# Fitting a minibinder to the strands of a YwpF-like protein

A surface built mostly from β-strands poses a mixed chemical problem. On this YwpF-like protein from Bacillaceae, leucine, isoleucine and phenylalanine side chains lie among acidic and basic ones. A binder has to cover the nonpolar patches while leaving each nearby charge either a partner or access to water.

Target sequence: MKSFRLISLQIVDEENVTDIEIKEGLIINKEDASGNWLIEVFVDEKFIPHFEEACEEQKDIVVQVVITKKENDPAAFKSKVCTIKRINGNASILLRGSLTKIKNDYPAMLLEYLLEQGFTGDDLLREFREKIVSRPKIVLPKKV

The starting design is a 79-residue minibinder: EKELNVEENGVKISLKGEAAIIFFIAMRRFRRFFLPDLGDFEDDEEFEFDEESVKKFLKSLSKPQLKLFLAFLKRYFSQ

A model of the two together, with the target as the first chain:
């Protein structure tokens, strides 16, 4: 059973990516048939509210993590928050999850949004280049 | 499937499965928060939790530090 240093953790939902500042983190591959991983982050207690509802309701959240080195590609986990342990002004938050596809593919969502707004040709290229940098919040309209 | 069986420094620890893993996590958080003067643990990008490392940790604790660790564990696992 191997454990790895967790460099960063972000909570991802349909509309937002929330960065959680971690003091230290661990990710542990249980290497069992279930494909489950344990993810633990040590954070300032001010971050507890970001995990509390998911823990109480045992609902799935998606977390995006960078493992071992800052420059590594992120991995996404569909997770449940197992416990929130308070340690003198800090918290150790334990999640159990499995690898999943990154749900929020911003470049693809942006392109789809701009095409649905009617942008074409040079206008599409200009808007895409600008918005891929500024990263405005987008919601794709539902169709039929 | 994972087991942790250690007797060292007057403390006996016997844990199985995920509880053993959570104990390793708790041990690491205790060390980070209560023994922060050990700055040389960031050498490894990947590491294993084993009984040898737990024995070495327990052996390194003074009596006051052991009492603090046991109090920490009681609080940690009661939450």
């Amino acid at each position: 059973m191997k454990s790895f240093r967790l460099i960063s953790l972000q909570i991802v939902d349909e509309e937002n990516v929330t960065d959680i500042e971690i003091k230290e983190g661990l990710i542990i591959n249980k290497e069992d048939a279930s494909g489950n991983w344990l993810i633990e982050v040590f954070v300032d207690e001010k971050f507890i509210p970001h995990f509390e509802e998911a823990c109480e309701e045992q609902k799935d959240i998606v977390v995006q993590v960078v493992i071992t080195k800052k420059e590594n590609d992120p991995a996404a986990f569909k997770s449940k928050v197992c416990t929130i342990k308070r340690i003198n002004g800090n918290a150790s938050i334990l999640l159990r999850g499995s690898l999943t596809k990154i749900k929020n593919d911003y470049p693809a969502m942006l392109l789809e949004y701009l095409l649905e707004q009617g942008f074409t040709g040079d206008d599409l290229l200009r808007e895409f280049r600008e918005k891929i940098v500024s990263r405005p919040k987008i919601v794709l309209p539902k169709k039929v | 499937e994972k087991e942790l069986n250690v007797e060292e420094n007057g403390v006996k620890i016997s844990l199985k499965g995920e509880a053993a893993i959570i104990f390793f996590i708790a041990m690491r958080r205790f060390r980070r928060f209560f023994l922060p003067d050990l700055g040389d643990f960031e050498d490894d990008e990947e590491f294993e939790f084993d009984e040898e490392s737990v024995k070495k940790f327990l052996k390194s604790l003074s009596k006051p530090q052991l009492k603090l660790f046991l109090a920490f564990l009681k609080r940690y696992f009661s939450q």

The structures and binding effects described here all come from computer prediction, not from laboratory measurement.

The binder lays helix 1 across the target's I28, L38, E40 and F42. A binder loop runs beside the target's K2, S3 and F4, and helix 3 reaches the target's K85 and I87. Each round mutates the binder, starting from the best design so far.

## Round 1: F33K

Binding-wise, the F33K variant is predicted to be severely impaired. F33, in helix 1, rests against the target's I87 and N88, whereas the lysine variant cannot be placed reliably on the target. One plausible reading is that a positive charge is costly beside the nonpolar I87, where it could be partly shielded from water. F33 stays.

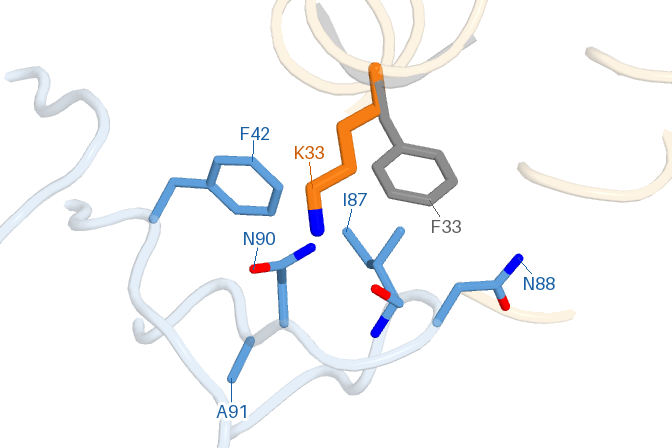
F33K overlaid on the earlier design's pose near target I87 and N88, with the old side chain gray, the new one orange and target residues blue. Dashes in these pictures mark polar contacts in a single prediction; some don't hold up in repeat predictions, and the text doesn't count them.

## Round 2: E18W and I21W

It seems from the prediction that the E18W, I21W variant binds far less strongly than the best design so far. In helix 1, E18 forms salt bridges with the target's K30 and R96 and touches its L38, while I21 nestles against the target's M1, I28 and L38. The variant has no dependable pose. Lost charge pairing and crowding by two large rings are both possible causes, and neither mutation is kept.

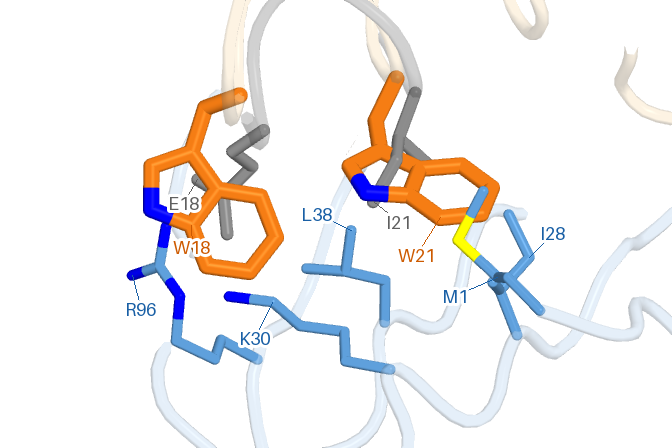
E18W and I21W overlaid on the earlier design's pose, with target M1, I28, K30, L38 and R96.

## Round 3: R75E

Let's talk about R75E. It makes little difference to predicted binding. R75, in helix 3, only grazes the target's R86, and the glutamate finds no lasting contact. Reversing the charge might seem attractive beside an arginine, but no salt bridge results. The design keeps R75.

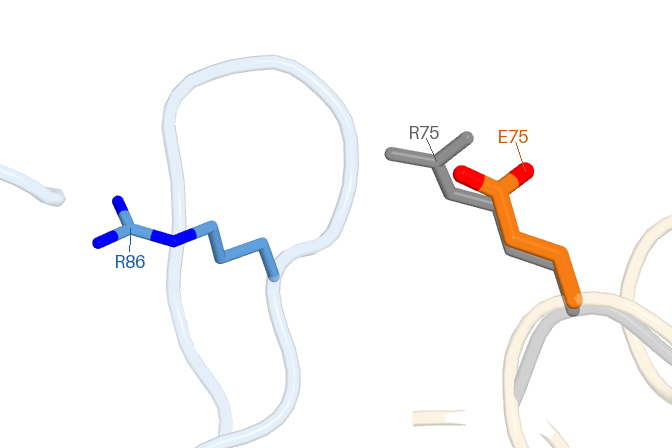
R75E near target R86.

## Round 4: R29D and R75Y

The binder carrying R29D and R75Y falls far short of the best design so far in predicted binding. R29, in helix 1, forms salt bridges with the target's E24 and E40 and lies against its F42. The variant yields no trustworthy pose. Aspartate would bring a negative charge toward two acids, making it a natural suspect, although the tyrosine at the interface's edge may contribute too. Both are dropped.

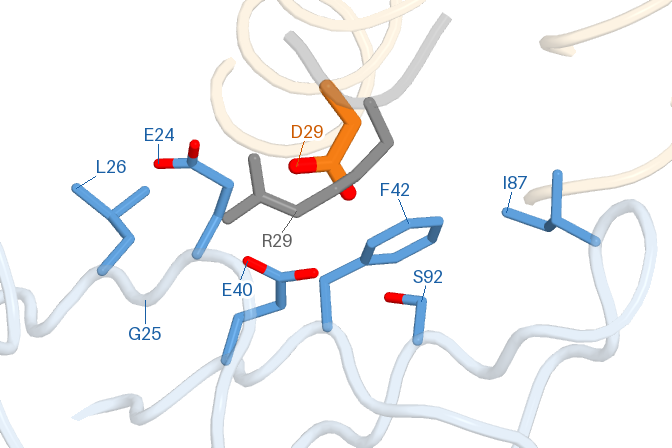
R29D with target E24, E40, F42 and their neighbors.

## Round 5: E46Y

E46Y is predicted to be roughly neutral for binding. The loop residue E46 lies against the target's K2 and F4 and forms a salt bridge with that lysine. Tyrosine keeps both packing contacts but loses the charge pair. Meanwhile, the binder's E45 and F49 gain backbone hydrogen bonds to the target's R5 and M1, respectively, which may offset the loss. E46 is retained.

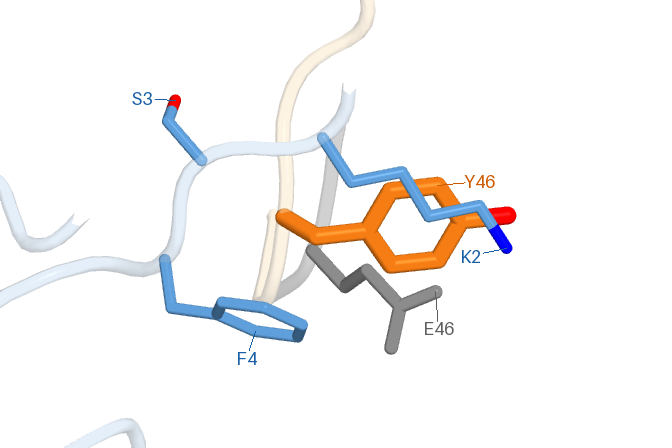
E46Y beside target K2, S3 and F4.

## Round 6: F33W and F47S

Here is the call for F33W with F47S: predicted binding is down. The loop residue F47 makes a backbone hydrogen bond with the target's S3 and packs against its S3 and L26. Serine removes most of that side chain, while tryptophan enlarges the ring beside the target's I87 and N88. The variant's placement is uncertain, and either change could be responsible. Neither carries forward.

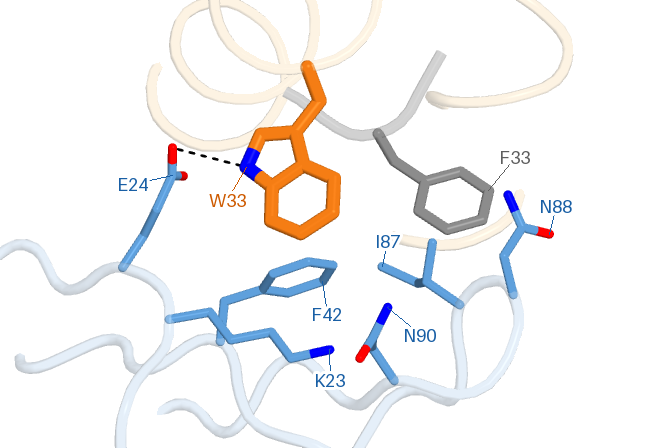
F33W with target F42, I87, N88 and nearby residues.

## Round 7: I22Y

Binding-wise, the I22Y variant is essentially unchanged in the prediction. Isoleucine and tyrosine at this helix 1 position both touch the target's L94, suggesting room for different shapes. Elsewhere, the binder gains a backbone hydrogen bond to the target's R5, but loses some packing on its L38 and I87 and brings its own D43 near the target's like-charged E24. I22 stays.

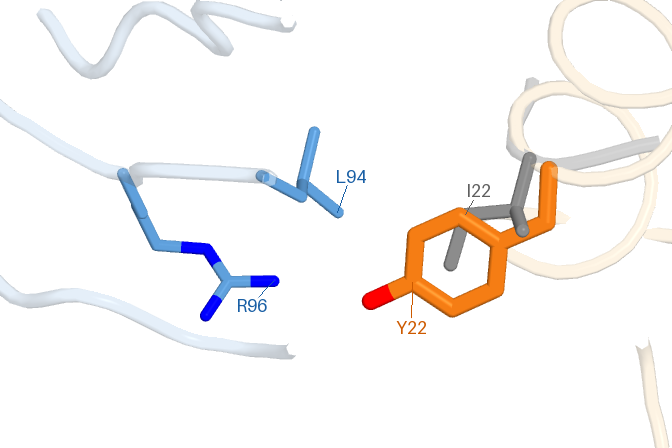
I22Y near target L94 and R96.

## Round 8: Y76D and Q79D

It seems that the Y76D, Q79D variant binds less strongly than the best design so far, as modelled. Y76, in helix 3, covers the target's K85 and I87 and hydrogen-bonds to K85 through its backbone. The terminal Q79 touches the same lysine and hydrogen-bonds to the backbone of the target's R86. With two aspartates, no convincing pose emerges. Short acids may be unable to replace that packing, even beside basic residues. The pair is discarded.

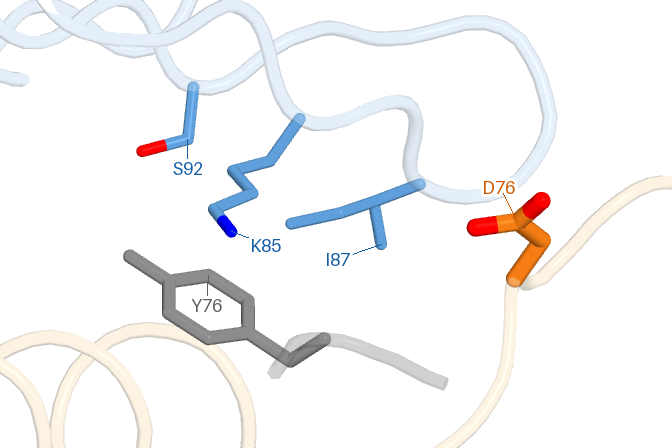
Y76D overlaid on the earlier design's pose, with target K85, I87 and S92.

## Round 9: R32K and E51Q

Let's talk about R32K and E51Q. Together they help predicted binding. R32, in helix 1, forms a salt bridge with the target's E24, hydrogen-bonds to its K23 backbone and touches its F42. Lysine keeps the salt bridge and lies against E24, giving up the other two contacts. Position 51, in helix 2, has no steady target contact before or after, though it loses a negative charge. The binder's F47 also gains contact with the target's F4.

These contacts do not clearly explain the gain, and neither mutation can be credited alone. Both enter the best design so far.

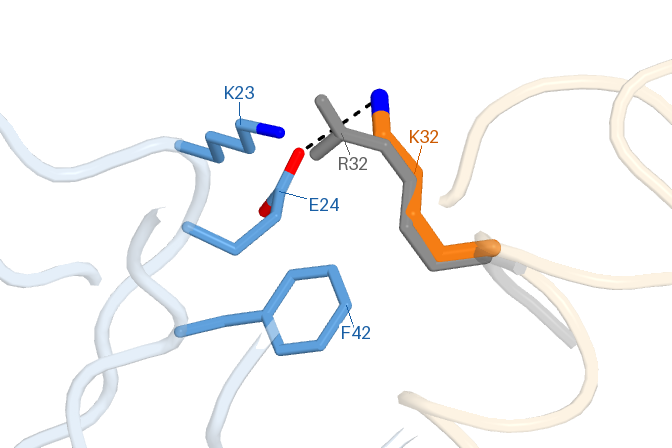
R32K with target K23, E24 and F42.

## Round 10: K32Y and F47N

The binder carrying K32Y and F47N is expected to underperform the best design so far. Tyrosine lies against the target's K23, E24 and F42 but cannot form lysine's salt bridge. Asparagine preserves the backbone hydrogen bond to the target's S3 while losing the packing on its S3, F4 and L26. Either loss could account for the decline, so K32 and F47 remain.

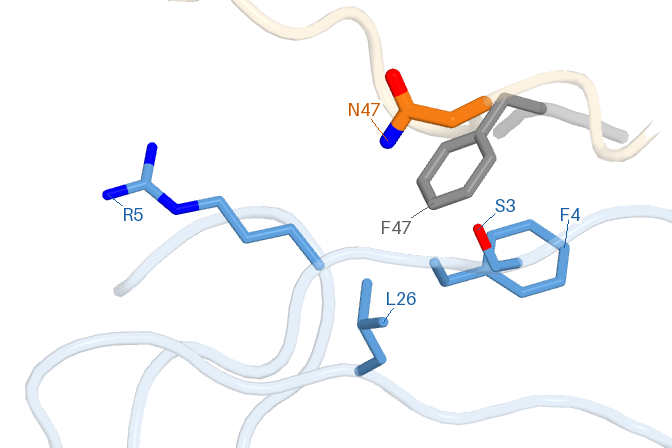
F47N with target S3, F4, R5 and L26.

## Round 11: I25V

I25V is predicted to be unfavorable for binding. I25, in helix 1, reaches both I28 and E40 on the target. Valine, one carbon smaller, still touches E40 but no longer reaches I28. The position appears to need enough length to meet that nonpolar partner, and isoleucine is kept.

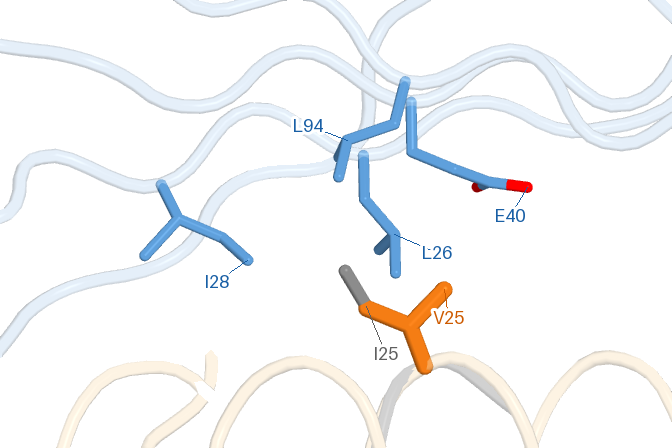
I25V among target L26, I28, E40 and L94.

## Round 12: F72Y and F77W

Here is the call for F72Y with F77W: predicted binding is sharply down. Both sit in helix 3. F72 packs against the target's I87, which tyrosine only brushes. F77 scarcely reaches the target's K85, whereas tryptophan settles against its I87 and S92.

The binder also loses Y76's backbone hydrogen bond to the target's K85, R29's packing on its E40 and F47's packing on its F4. Such scattered losses suggest that the larger rings, singly or together, disturb how the binder sits. Neither is adopted.

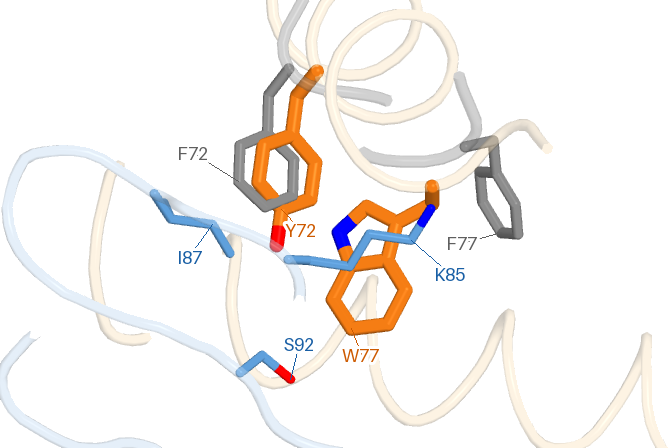
F72Y and F77W near target K85, I87 and S92.

## Round 13: E18V

Binding-wise, the E18V variant is heavily impaired in the prediction. Valine gives up the salt bridges to the target's K30 and R96 and the contact with its L38, leaving only a glancing touch on K30. The binder's I22 also loses the target's L94. This isolates a position changed in round 2 and supports the inference that glutamate anchors this end of helix 1. E18 stays.

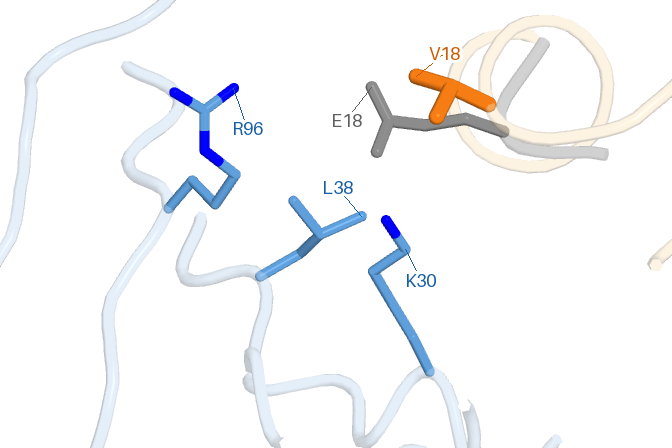
E18V with target K30, L38 and R96.

## Round 14: F47I

It seems from the prediction that the F47I variant binds more strongly than the best design so far. Isoleucine keeps the backbone hydrogen bond to the target's S3 and the packing on its S3 and F4, and trades contact with its L26 for R5. The gain comes even though the binder's E46 loses its salt bridge to the target's K2.

Isoleucine branches close to the backbone and favors extended conformations, which may suit a loop pairing with a strand. It also retains the nonpolar bulk that serine and asparagine lack. F47I carries forward.

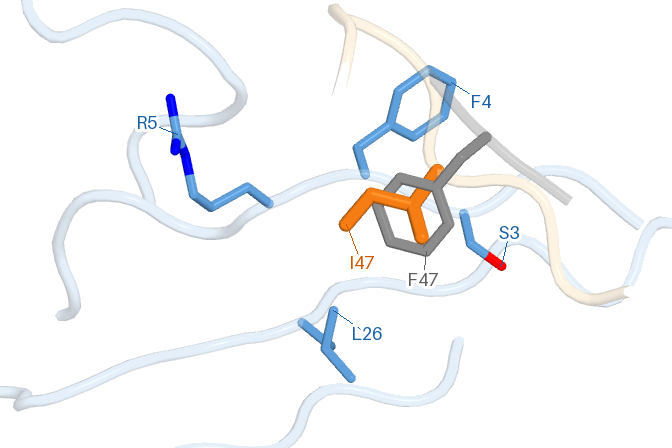
F47I alongside target S3, F4, R5 and L26.

## Round 15: I21F and Q79G

Let's talk about I21F and Q79G. Together they badly hurt predicted binding. Phenylalanine keeps I21's contacts with the target's M1, I28 and L38 and adds its K30. Glycine loses Q79's hydrogen bond to the target's R86 backbone and hardly meets its K85.

Some contacts appear elsewhere, including the binder's F24 against the target's L26. However, the binder's R29 loses its salt bridge to the target's E24 and its packing on E40, and F33 leaves the target's I87. The ring may displace helix 1, or glycine may loosen the tail. Both are dropped.

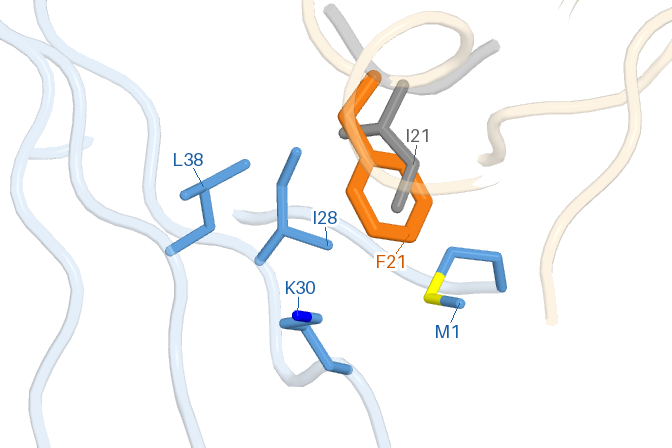
I21F among target M1, I28, K30 and L38.

## Round 16: F33Q

The binder carrying F33Q is predicted to outperform the best design so far. By now, F33 touches the target's F42, I87 and N88. Glutamine keeps the packing on F42 and I87 and adds hydrogen bonds to the target's N88 backbone and to its N90. The binder's F34 also comes to rest against that N88.

This patch has a nonpolar part and a polar rim, and glutamine's carbon chain and neutral amide plausibly serve both. Lysine brings a charge instead, and tryptophan much more bulk. F33Q is kept.

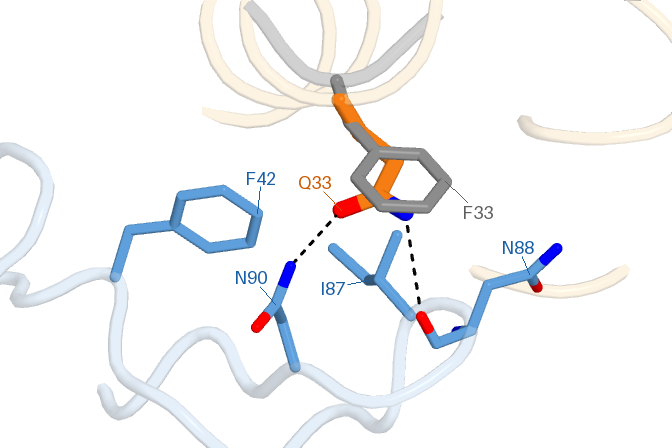
F33Q with target F42, I87, N88 and N90.

## Round 17: R75I

R75I is predicted to be strongly unfavorable for binding. Here R75 just brushes the target's N88, whereas isoleucine packs against its K85. The binder's Y76 and S78 gain contacts with the target's S92 and K85, but Q33 loses its hold on the target's I87 and N88 backbone, and K32 leaves the target's F42.

Since glutamate is tolerated here and the tyrosine-containing variant fares badly, a less polar side chain may draw helix 3 into an arrangement that compromises helix 1. R75 stays.

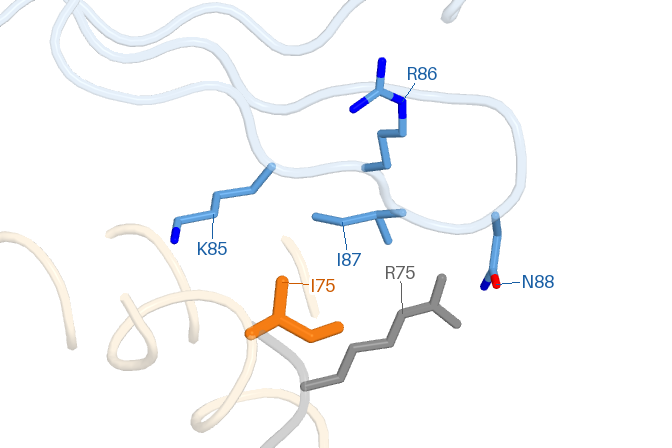
R75I near target K85, R86, I87 and N88.

## What this target wants from a binder

The best design overall comes from round 16 and carries R32K, F33Q, F47I and E51Q. Its interface is modelled with confidence, and its predicted binding is far better than the starting design's.

Final sequence: EKELNVEENGVKISLKGEAAIIFFIAMRRFRKQFLPDLGDFEDDEEIEFDQESVKKFLKSLSKPQLKLFLAFLKRYFSQ

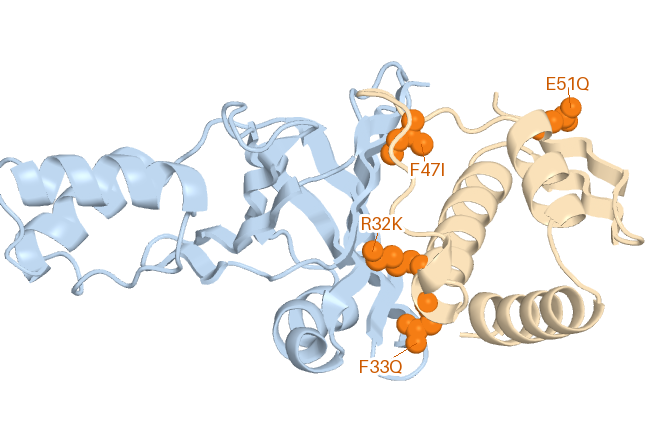
The final complex, with the target pale blue, the binder pale orange and side chains that differ from the start shown as orange spheres.

Along helix 1, the predictions favor matched charges: glutamate at 18 for the target's K30 and R96, arginine at 29 for its E24 and E40, and lysine at 32 near its E24, though the evidence for 29 and 32 comes from paired mutations. Between them, they favor isoleucine at 21 and 25 over the target's nonpolar M1, L38 and I28. At 33, they favor a neutral amide that can both pack and hydrogen-bond.

In the loop, they favor a branched, nonpolar residue at 47, with its backbone paired to the target's S3. Near the C terminus, they favor keeping F72, Y76 and Q79 against the target's K85 to I87 stretch, and leaving 75 charged. Positions 22 and 46 accept tyrosine without a predicted gain.

The predictions disfavor removing the acid at 18, shortening 25, placing lysine at 33 or putting isoleucine at 75. Paired mutations also caution against larger rings at 21, 72 and 77 and small polar residues at 47 and 76. A new contact is no guarantee of better predicted binding, especially when established contacts slip elsewhere.